The surface this binder covers is largely helical, with stretches of loop between the helices, and it mixes hydrophobic side chains with polar and charged ones. It belongs to a MarR family winged helix-turn-helix transcriptional regulator from Actinomycetes. All structures and binding outcomes here are computed, not measured.

Target sequence: MKNKEPHQADVPSPSFDSGLLSNLSELVARWGSHRFQMAHGSQINNGLDFASNKVLYVLGRSGPLRPSALAEQLATGRANVSKLVNRLELRGLVHKVKDPHDARASLVELTPLGIELSRDAFRIGDEMLREMTADWSAQEVSIFSHQMARFTRAAAEYERRVSTTPFP

Starting minibinder, 75 residues: SDKPYYFLKAVPLNAMAEAKEHIKQLKEMLKVVESKKKRKELEHELENVKFTLDSMNAELDYLIEKFIERKAREQ

Structure prediction before any mutation:
């Protein structure tokens, strides 16, 4: 008797030619998942939600930022940045200061307590990397780190070149 | 072409779906939890996941707005 067509088995799934792109795609999907983010957040264990911890990370890495720059780095709108900043300000983790290069603008800056909590997030990230590379030599980690930095710079340059949106 | 931009959209949609399911699970656990300590832990986690989900929604809205703006300028 005639069977159902197993057409899904006959159509190859698309894939990258490059194992590097396949690995990067997998990593982005895993680290962007809610499951991973909750597991990582429980290691930080500072009582904050994941979105608030992202703000601490961005400000810890970049230093003080205008709300618009923070919105760009978080890929979110200014209304959401205001909610995040207010939440953190109520907890004494950030405050606003005047931009030394434009007195009409303000910067969001970590307080001393905010810096302390952001260090917890960085420390846990470092511990995760140490565990993931526990059987690597120091030279292997150093080479990987260097190549990742080189790749990251190339990715940023590629993004700039393919952006077709000039400012008026 | 906007094809690379679609990949980045899929990741937040999947994370939002996981967060919504996590909220359901936390609410079900709260119905049966007996320990006061565990109840407080679950309530705190639920509030944090809800706040994170709201932020994910805002991030998705931002990405959609940027996509629409780009398409409008290309026309």
């Amino acid at each position: 008797m005639k069977n159902k067509e197993p057409h899904q088995a006959d159509v190859p799934s698309p894939s990258f030619d490059s194992g590097l792109l396949s690995n990067l795609s997998e990593l982005v999907a895993r680290w962007g998942s809610h499951r991973f983010q909750m597991a990582h957040g429980s290691q930080i264990n500072n009582g904050l939600d994941f979105a608030s911890n992202k703000v601490l990370y961005v400000l810890g890495r970049s230093g003080p930022l205008r709300p618009s720059a923070l919105a760009e780095q978080l890929a979110t709108g200014r209304a959401n940045v205001s909610k995040l900043v207010n939440r953190l300000e109520l907890r004494g983790l950030v405050h606003k200061v005047k931009d030394p290069h434009d007195a009409r603008a303000s910067l969001v800056e970590l307080t001393p307590l905010g810096i302390e909590l952001s260090r917890d997030a960085f420390r846990i990230g470092d511990e995760m990397l140490r565990e993931m590379t526990a059987d690597w030599s120091a030279q292997e980690v150093s080479i990987f780190s260097h190549q990742m930095a080189r790749f990251t710079r190339a990715a940023a340059e590629y993004e700039r070149r393919v952006s077709t949106t000039p400012f008026p | 072409s906007d094809k690379p931009y679609y990949f980045l959209k899929a990741v937040p949609l999947n994370a939002m779906a996981e967060a919504k399911e996590h909220i359901k699970q936390l609410k079900e656990m709260l119905k049966v939890v007996e320990s006061k300590k565990k109840r407080k832990e679950l309530e705190h986690e639920l509030e944090n996941v809800k706040f994170t989900l709201d932020s994910m929604n805002a991030e998705l809205d931002y990405l959609i707005e940027k996509f629409i703006e780009r398409k409008a300028r290309e026309q």

The binder's first helix lies along target S25, V28, G32, H34 and M38. Its second helix runs past target G47, D49 and R87 toward target N80, K54 and T76. Each mutant is made from, and compared with, the baseline, meaning the best design so far.

The first mutant changes E to R at position 59 and Y to K at position 62, and what this produces is much weaker predicted binding. In the baseline's second helix, E59 forms a salt bridge with target K54, and Y62 rests against target A75 and T76. The mutant cannot be placed reliably, so charge repulsion and lost aromatic packing are only plausible explanations.

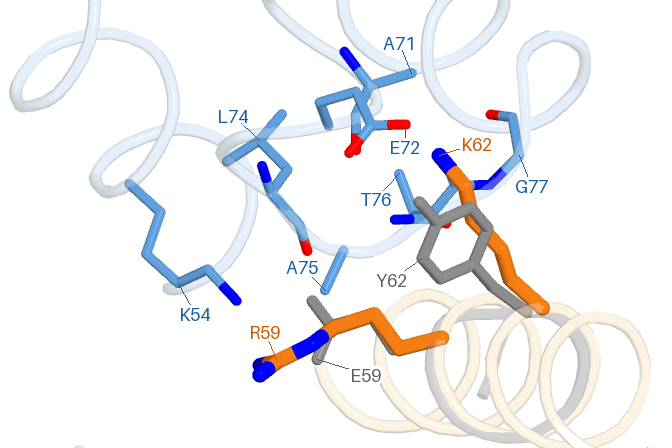
E to R at position 59 and Y to K at position 62 are overlaid on the baseline pose, with old side chains gray, new ones orange and target residues, including K54, A75 and T76, blue. In every panel, a dashed line is a polar contact in that particular model; the description keeps to bonds found in a majority of the models.

Next come K to D at position 3 and K to G at position 36, which are predicted to enhance binding. Both are loop positions with no lasting target contact before or after, and binder F7 loses its packing against target S25. The contacts do not explain the gain. This mutant becomes the baseline.

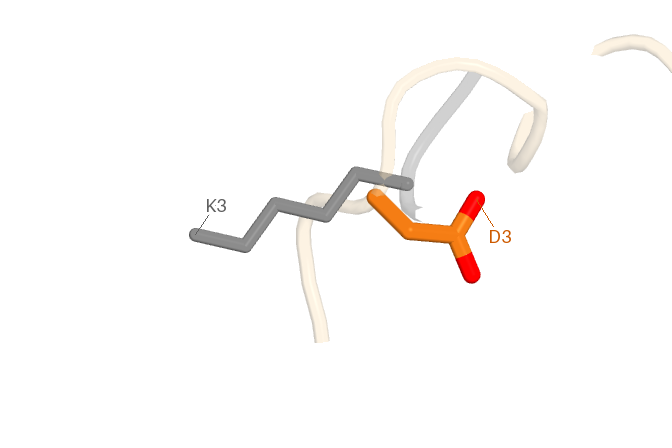
K to D at position 3 is shown, with no target residue near enough to draw.

With E to Y at position 18, A to H at position 58 and R to S at position 73, the binder is expected to bind far less readily. Baseline E18 hydrogen-bonds to the backbone of target H34, A58 sits against target N80, and R73 grazes target T164. No dependable pose emerges. The new rings may fit poorly, but no single replacement can be blamed.

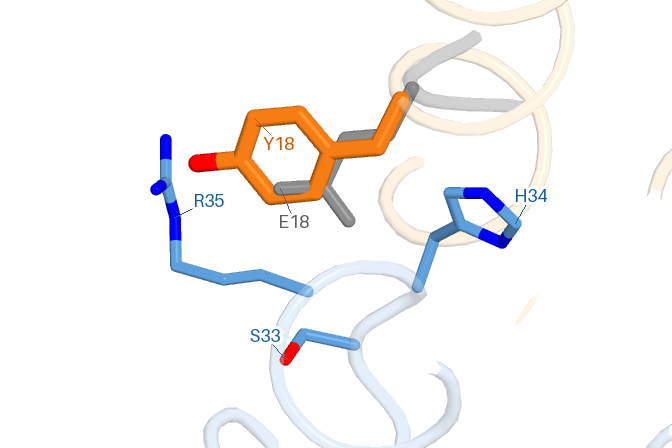
E to Y at position 18 is overlaid on the baseline pose beside target S33, H34 and R35.

Pairing Y to W at position 6 with E to V at position 47 is computed to be unfavorable. Binder W6 only brushes target F16, where the tyrosine had no steady partner. Valine cannot keep the salt bridge from binder E47 to target R87, and binder T52 loses its hydrogen bond to the backbone of target F50. These polar losses probably outweigh the glancing new contact.

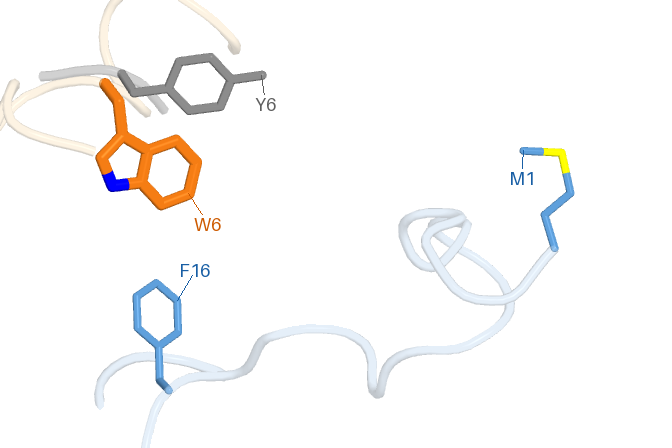
Y to W at position 6 appears with target M1 and F16.

For K to R at position 9, P to K at position 12 and K to E at position 50, predicted affinity is much higher than the baseline's. None of these positions holds the target before or after. Binder F7 regains target S25, while binder V49 leaves target H34. Removing a proline may steady the first helix, but the contacts do not account for the gain, and the credit cannot be divided. All three replacements join the baseline.

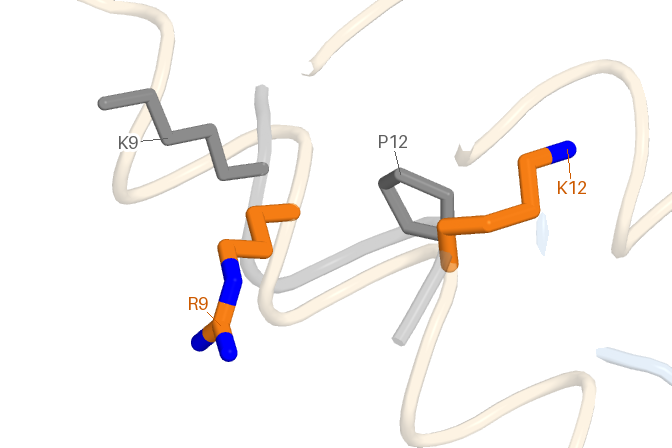
K to R at position 9 and P to K at position 12 are shown, with no target residue within drawing range.

What V to I at position 11 and T to I at position 52 produce is weaker modelled binding. Binder I11 keeps target A29 and G32 and adds target V28. Binder I52 leans on target D49 but lacks threonine's hydroxyl, and the hydrogen bond to the backbone of target F50 goes. Binder H44 and N48 also release the backbone of target G47, suggesting that extra packing compensates poorly for these bonds.

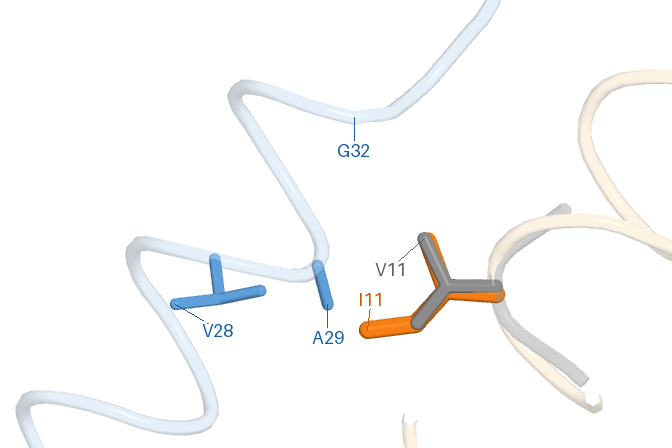
V to I at position 11 is shown against target V28, A29 and G32.

Turning to E to H at position 18 with E to L at position 59, the prediction is sharply reduced binding. Baseline E18 bonds to the backbone of target H34 and R35, while E59 pairs with target K54. The mutant's placement is uncertain, but losing a carboxylate from each helix may remove anchors at both sites.

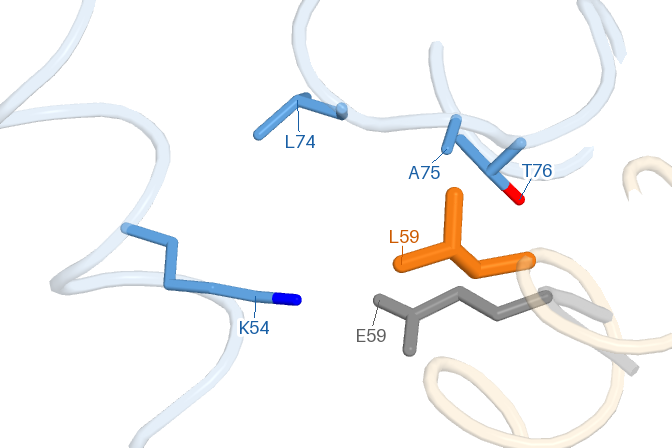
E to L at position 59 is overlaid on the baseline pose near target K54, L74, A75 and T76.

Given H to P at position 22 and E to L at position 59, the binder is predicted to engage the target much less readily. Baseline H22 hydrogen-bonds to target H34 and nestles against target H34 and M38. There is no trustworthy new pose to inspect. Proline may distort the first helix, and leucine cannot form a salt bridge with target K54.

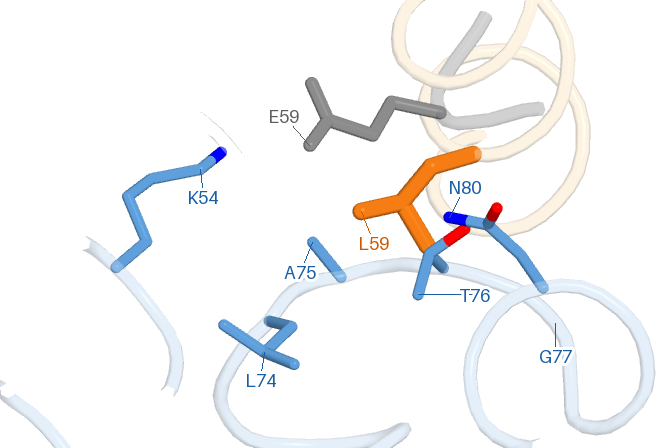
E to L at position 59 is superimposed on the baseline pose, with target residues including K54, T76 and N80.

Together, F to M at position 7, V to A at position 11 and A to L at position 58 are unfavorable in the prediction. Binder M7 retains target S25 and V28, and L58 retains target N80. Binder A11, however, gives up target A29 and G32 and merely skims target V28. That lost packing may matter, and gains elsewhere, including a salt bridge from binder E47 to target R91, do not rescue the mutant.

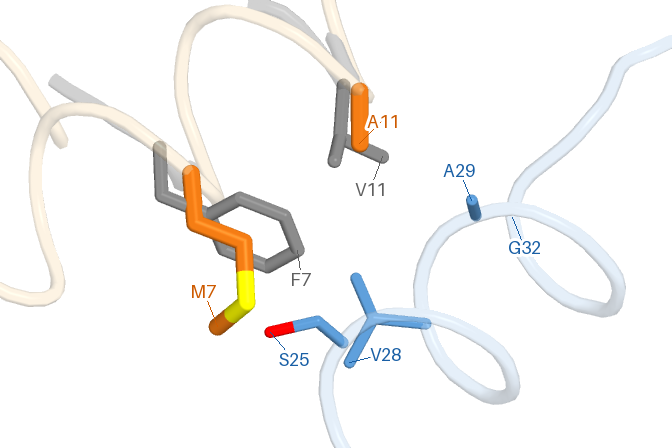
F to M at position 7 and V to A at position 11 appear with target S25, V28, A29 and G32.

The mutant with E to L at position 47, F to W at position 51 and E to P at position 59 has far lower computed affinity. Baseline F51 lies against target D49, L84 and R87, while the glutamates pair with target R87 and K54. No reliable arrangement is found. Lost charges, a larger ring and a proline within the second helix could each contribute.

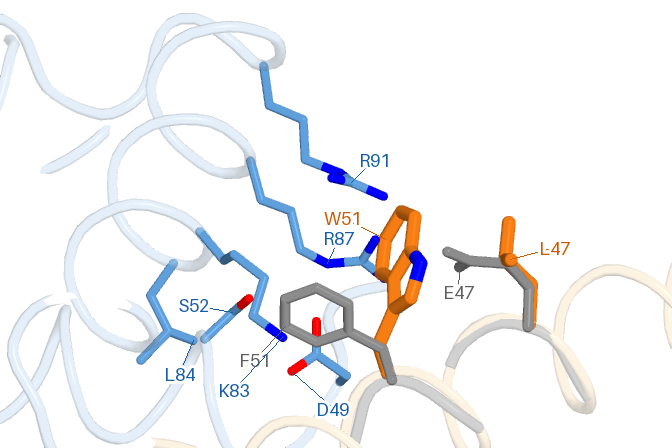
F to W at position 51 and E to L at position 47 are overlaid on the baseline pose near target D49, L84 and R87.

Changing L to M at position 8 and E to R at position 59 produces much weaker predicted binding. Binder M8 settles against target V28, which leucine hardly reached. Binder R59 finds a hydrogen bond to the backbone of target L74, but puts positive charge beside target K54. Trading attraction for repulsion is the likelier cause.

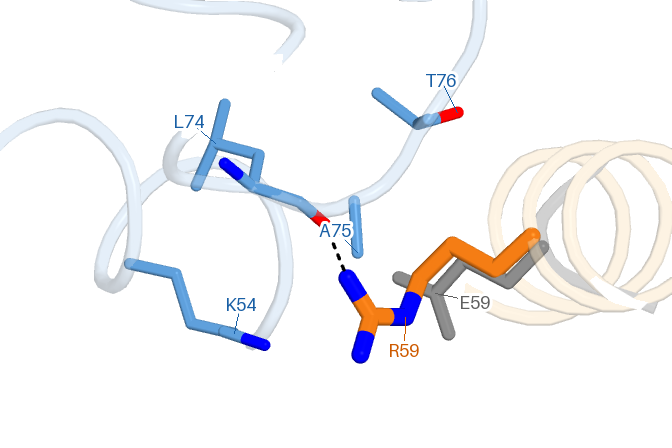
E to R at position 59 is shown with target K54, L74, A75 and T76.

For E to A at position 45, E to M at position 47 and S to L at position 55, the predicted call is greatly reduced binding. Position 45 has no steady contact either way, and binder M47 drops the salt bridge to target R87. Serine 55 hydrogen-bonds to target N80; leucine does so through its backbone and presses against target N80, K83 and L84. Its bulk may shift the helix, since binder A58, E59 and Y62 lose target N80, K54 and A75, respectively.

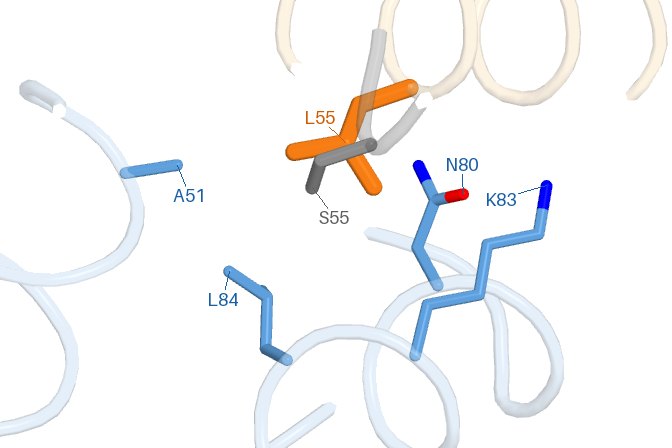
S to L at position 55 appears among target A51, N80, K83 and L84.

Carrying N to W at position 48 and E to Y at position 59, the binder is expected to bind far less readily. Baseline N48 hydrogen-bonds to target R87 and the backbone of target G47 while touching target D49. The mutant has no convincing pose. Tryptophan probably cannot reproduce the small amide's bonds, and tyrosine offers target K54 no negative charge.

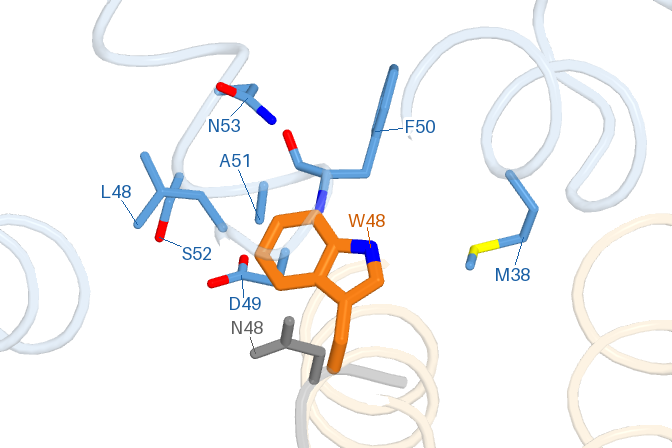
N to W at position 48 is overlaid on the baseline pose near target M38, L48, D49 and F50.

The combination of E to K at position 18, E to L at position 47 and D to E at position 54 is modelled as strongly unfavorable. Binder K18 still touches target H34 but loses the backbone hydrogen bonds, plausibly because its side chain cannot accept them. Binder L47 loses target R87, and N48 loses its bonds to target G47 and R87. Binder E54 keeps aspartate's salt bridge to target K83 and adds target R87, apparently too little compensation.

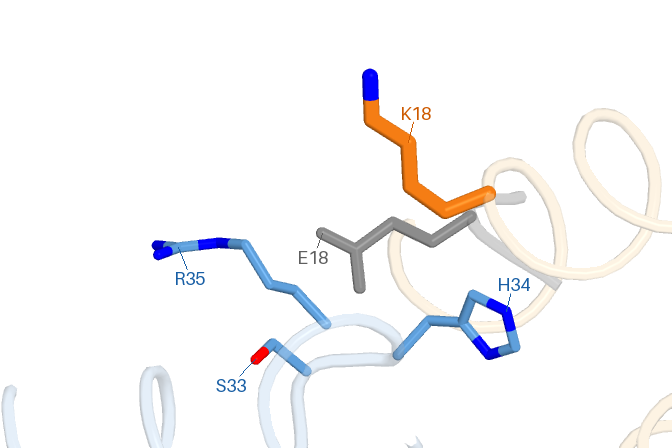
E to K at position 18 is shown beside target S33, H34 and R35.

With E to L at position 47 and F to Y at position 51, predicted affinity is lower than the baseline's. The salt bridge to target R87 disappears, and binder Y51 keeps target D49 and R87 but loses target L84. Binder N48 and S55 also lose their hydrogen bonds to the target. Either the missing charge or the added hydroxyl could unsettle this patch.

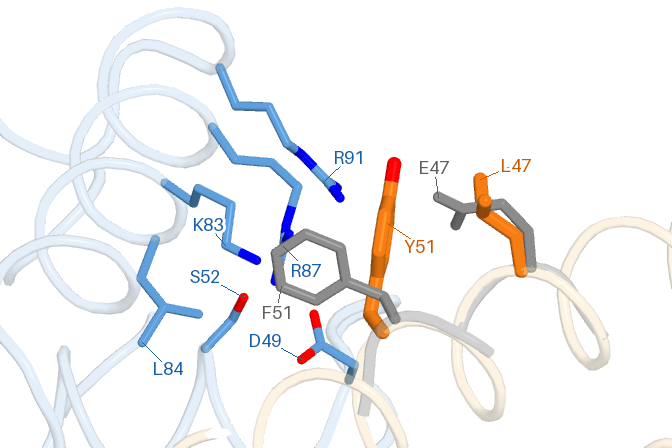
F to Y at position 51 and E to L at position 47 appear with target residues including D49, L84 and R87.

What H to A at position 44 and F to Y at position 51 yield is weaker computed binding. Alanine cannot keep histidine's hydrogen bond to the backbone of target G47, and binder Y51 again misses target L84. Binder E47 loses its salt bridge, and N48 its hydrogen bonds. The recurrence suggests that tyrosine fits poorly here, although it is never tested alone.

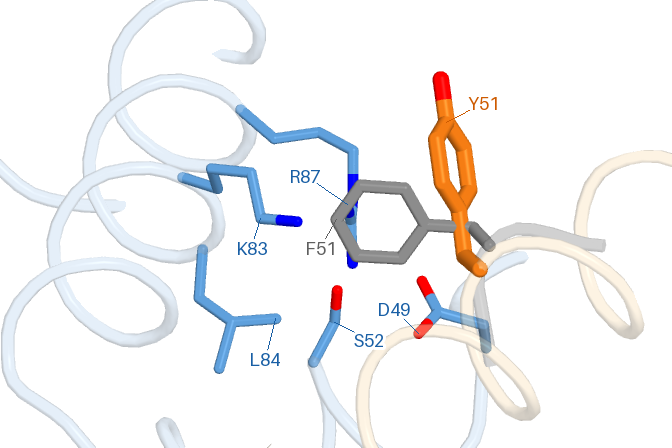
F to Y at position 51 is shown with target D49, S52, K83, L84 and R87.

The best design overall is the fifth mutant, predicted to bind far better than the start. It carries K to D at position 3, K to R at position 9, P to K at position 12, K to G at position 36 and K to E at position 50.

Final sequence: SDDPYYFLRAVKLNAMAEAKEHIKQLKEMLKVVESGKKRKELEHELENVEFTLDSMNAELDYLIEKFIERKAREQ

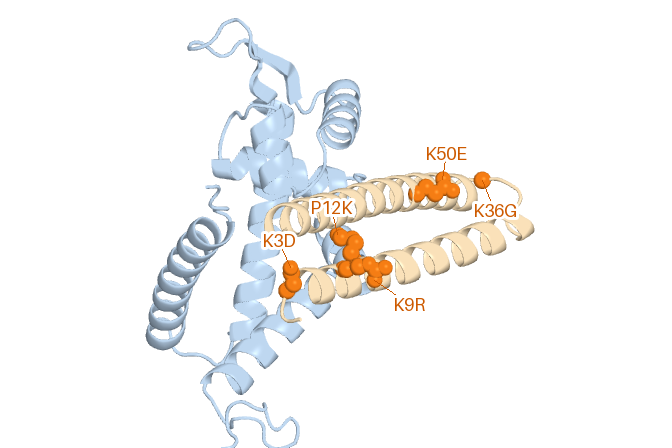
The final complex shows the target in pale blue and the binder in pale orange, with side chains that differ from the start as orange spheres.

The predictions favor preserving the contact face, with gains coming from positions that make no steady target contact. Because replacements always come in groups, preferences at single positions remain inferences. On the binder's first helix, the favored pattern is hydrophobic F7 and V11 against the target's S25 to G32 stretch, an acceptor at E18 for the backbone of target H34 and R35, and H22 against target H34 and M38. On the second, it is hydrogen-bonding H44, N48, T52 and S55, an unmodified phenyl ring at F51, and acidic E47, D54 and E59 facing target R87, K83 and K54. The predictions argue against prolines within the helices, bulky substitutes for the small polar residues, and removing or reversing the negative charge at binder positions 18, 47 and 59.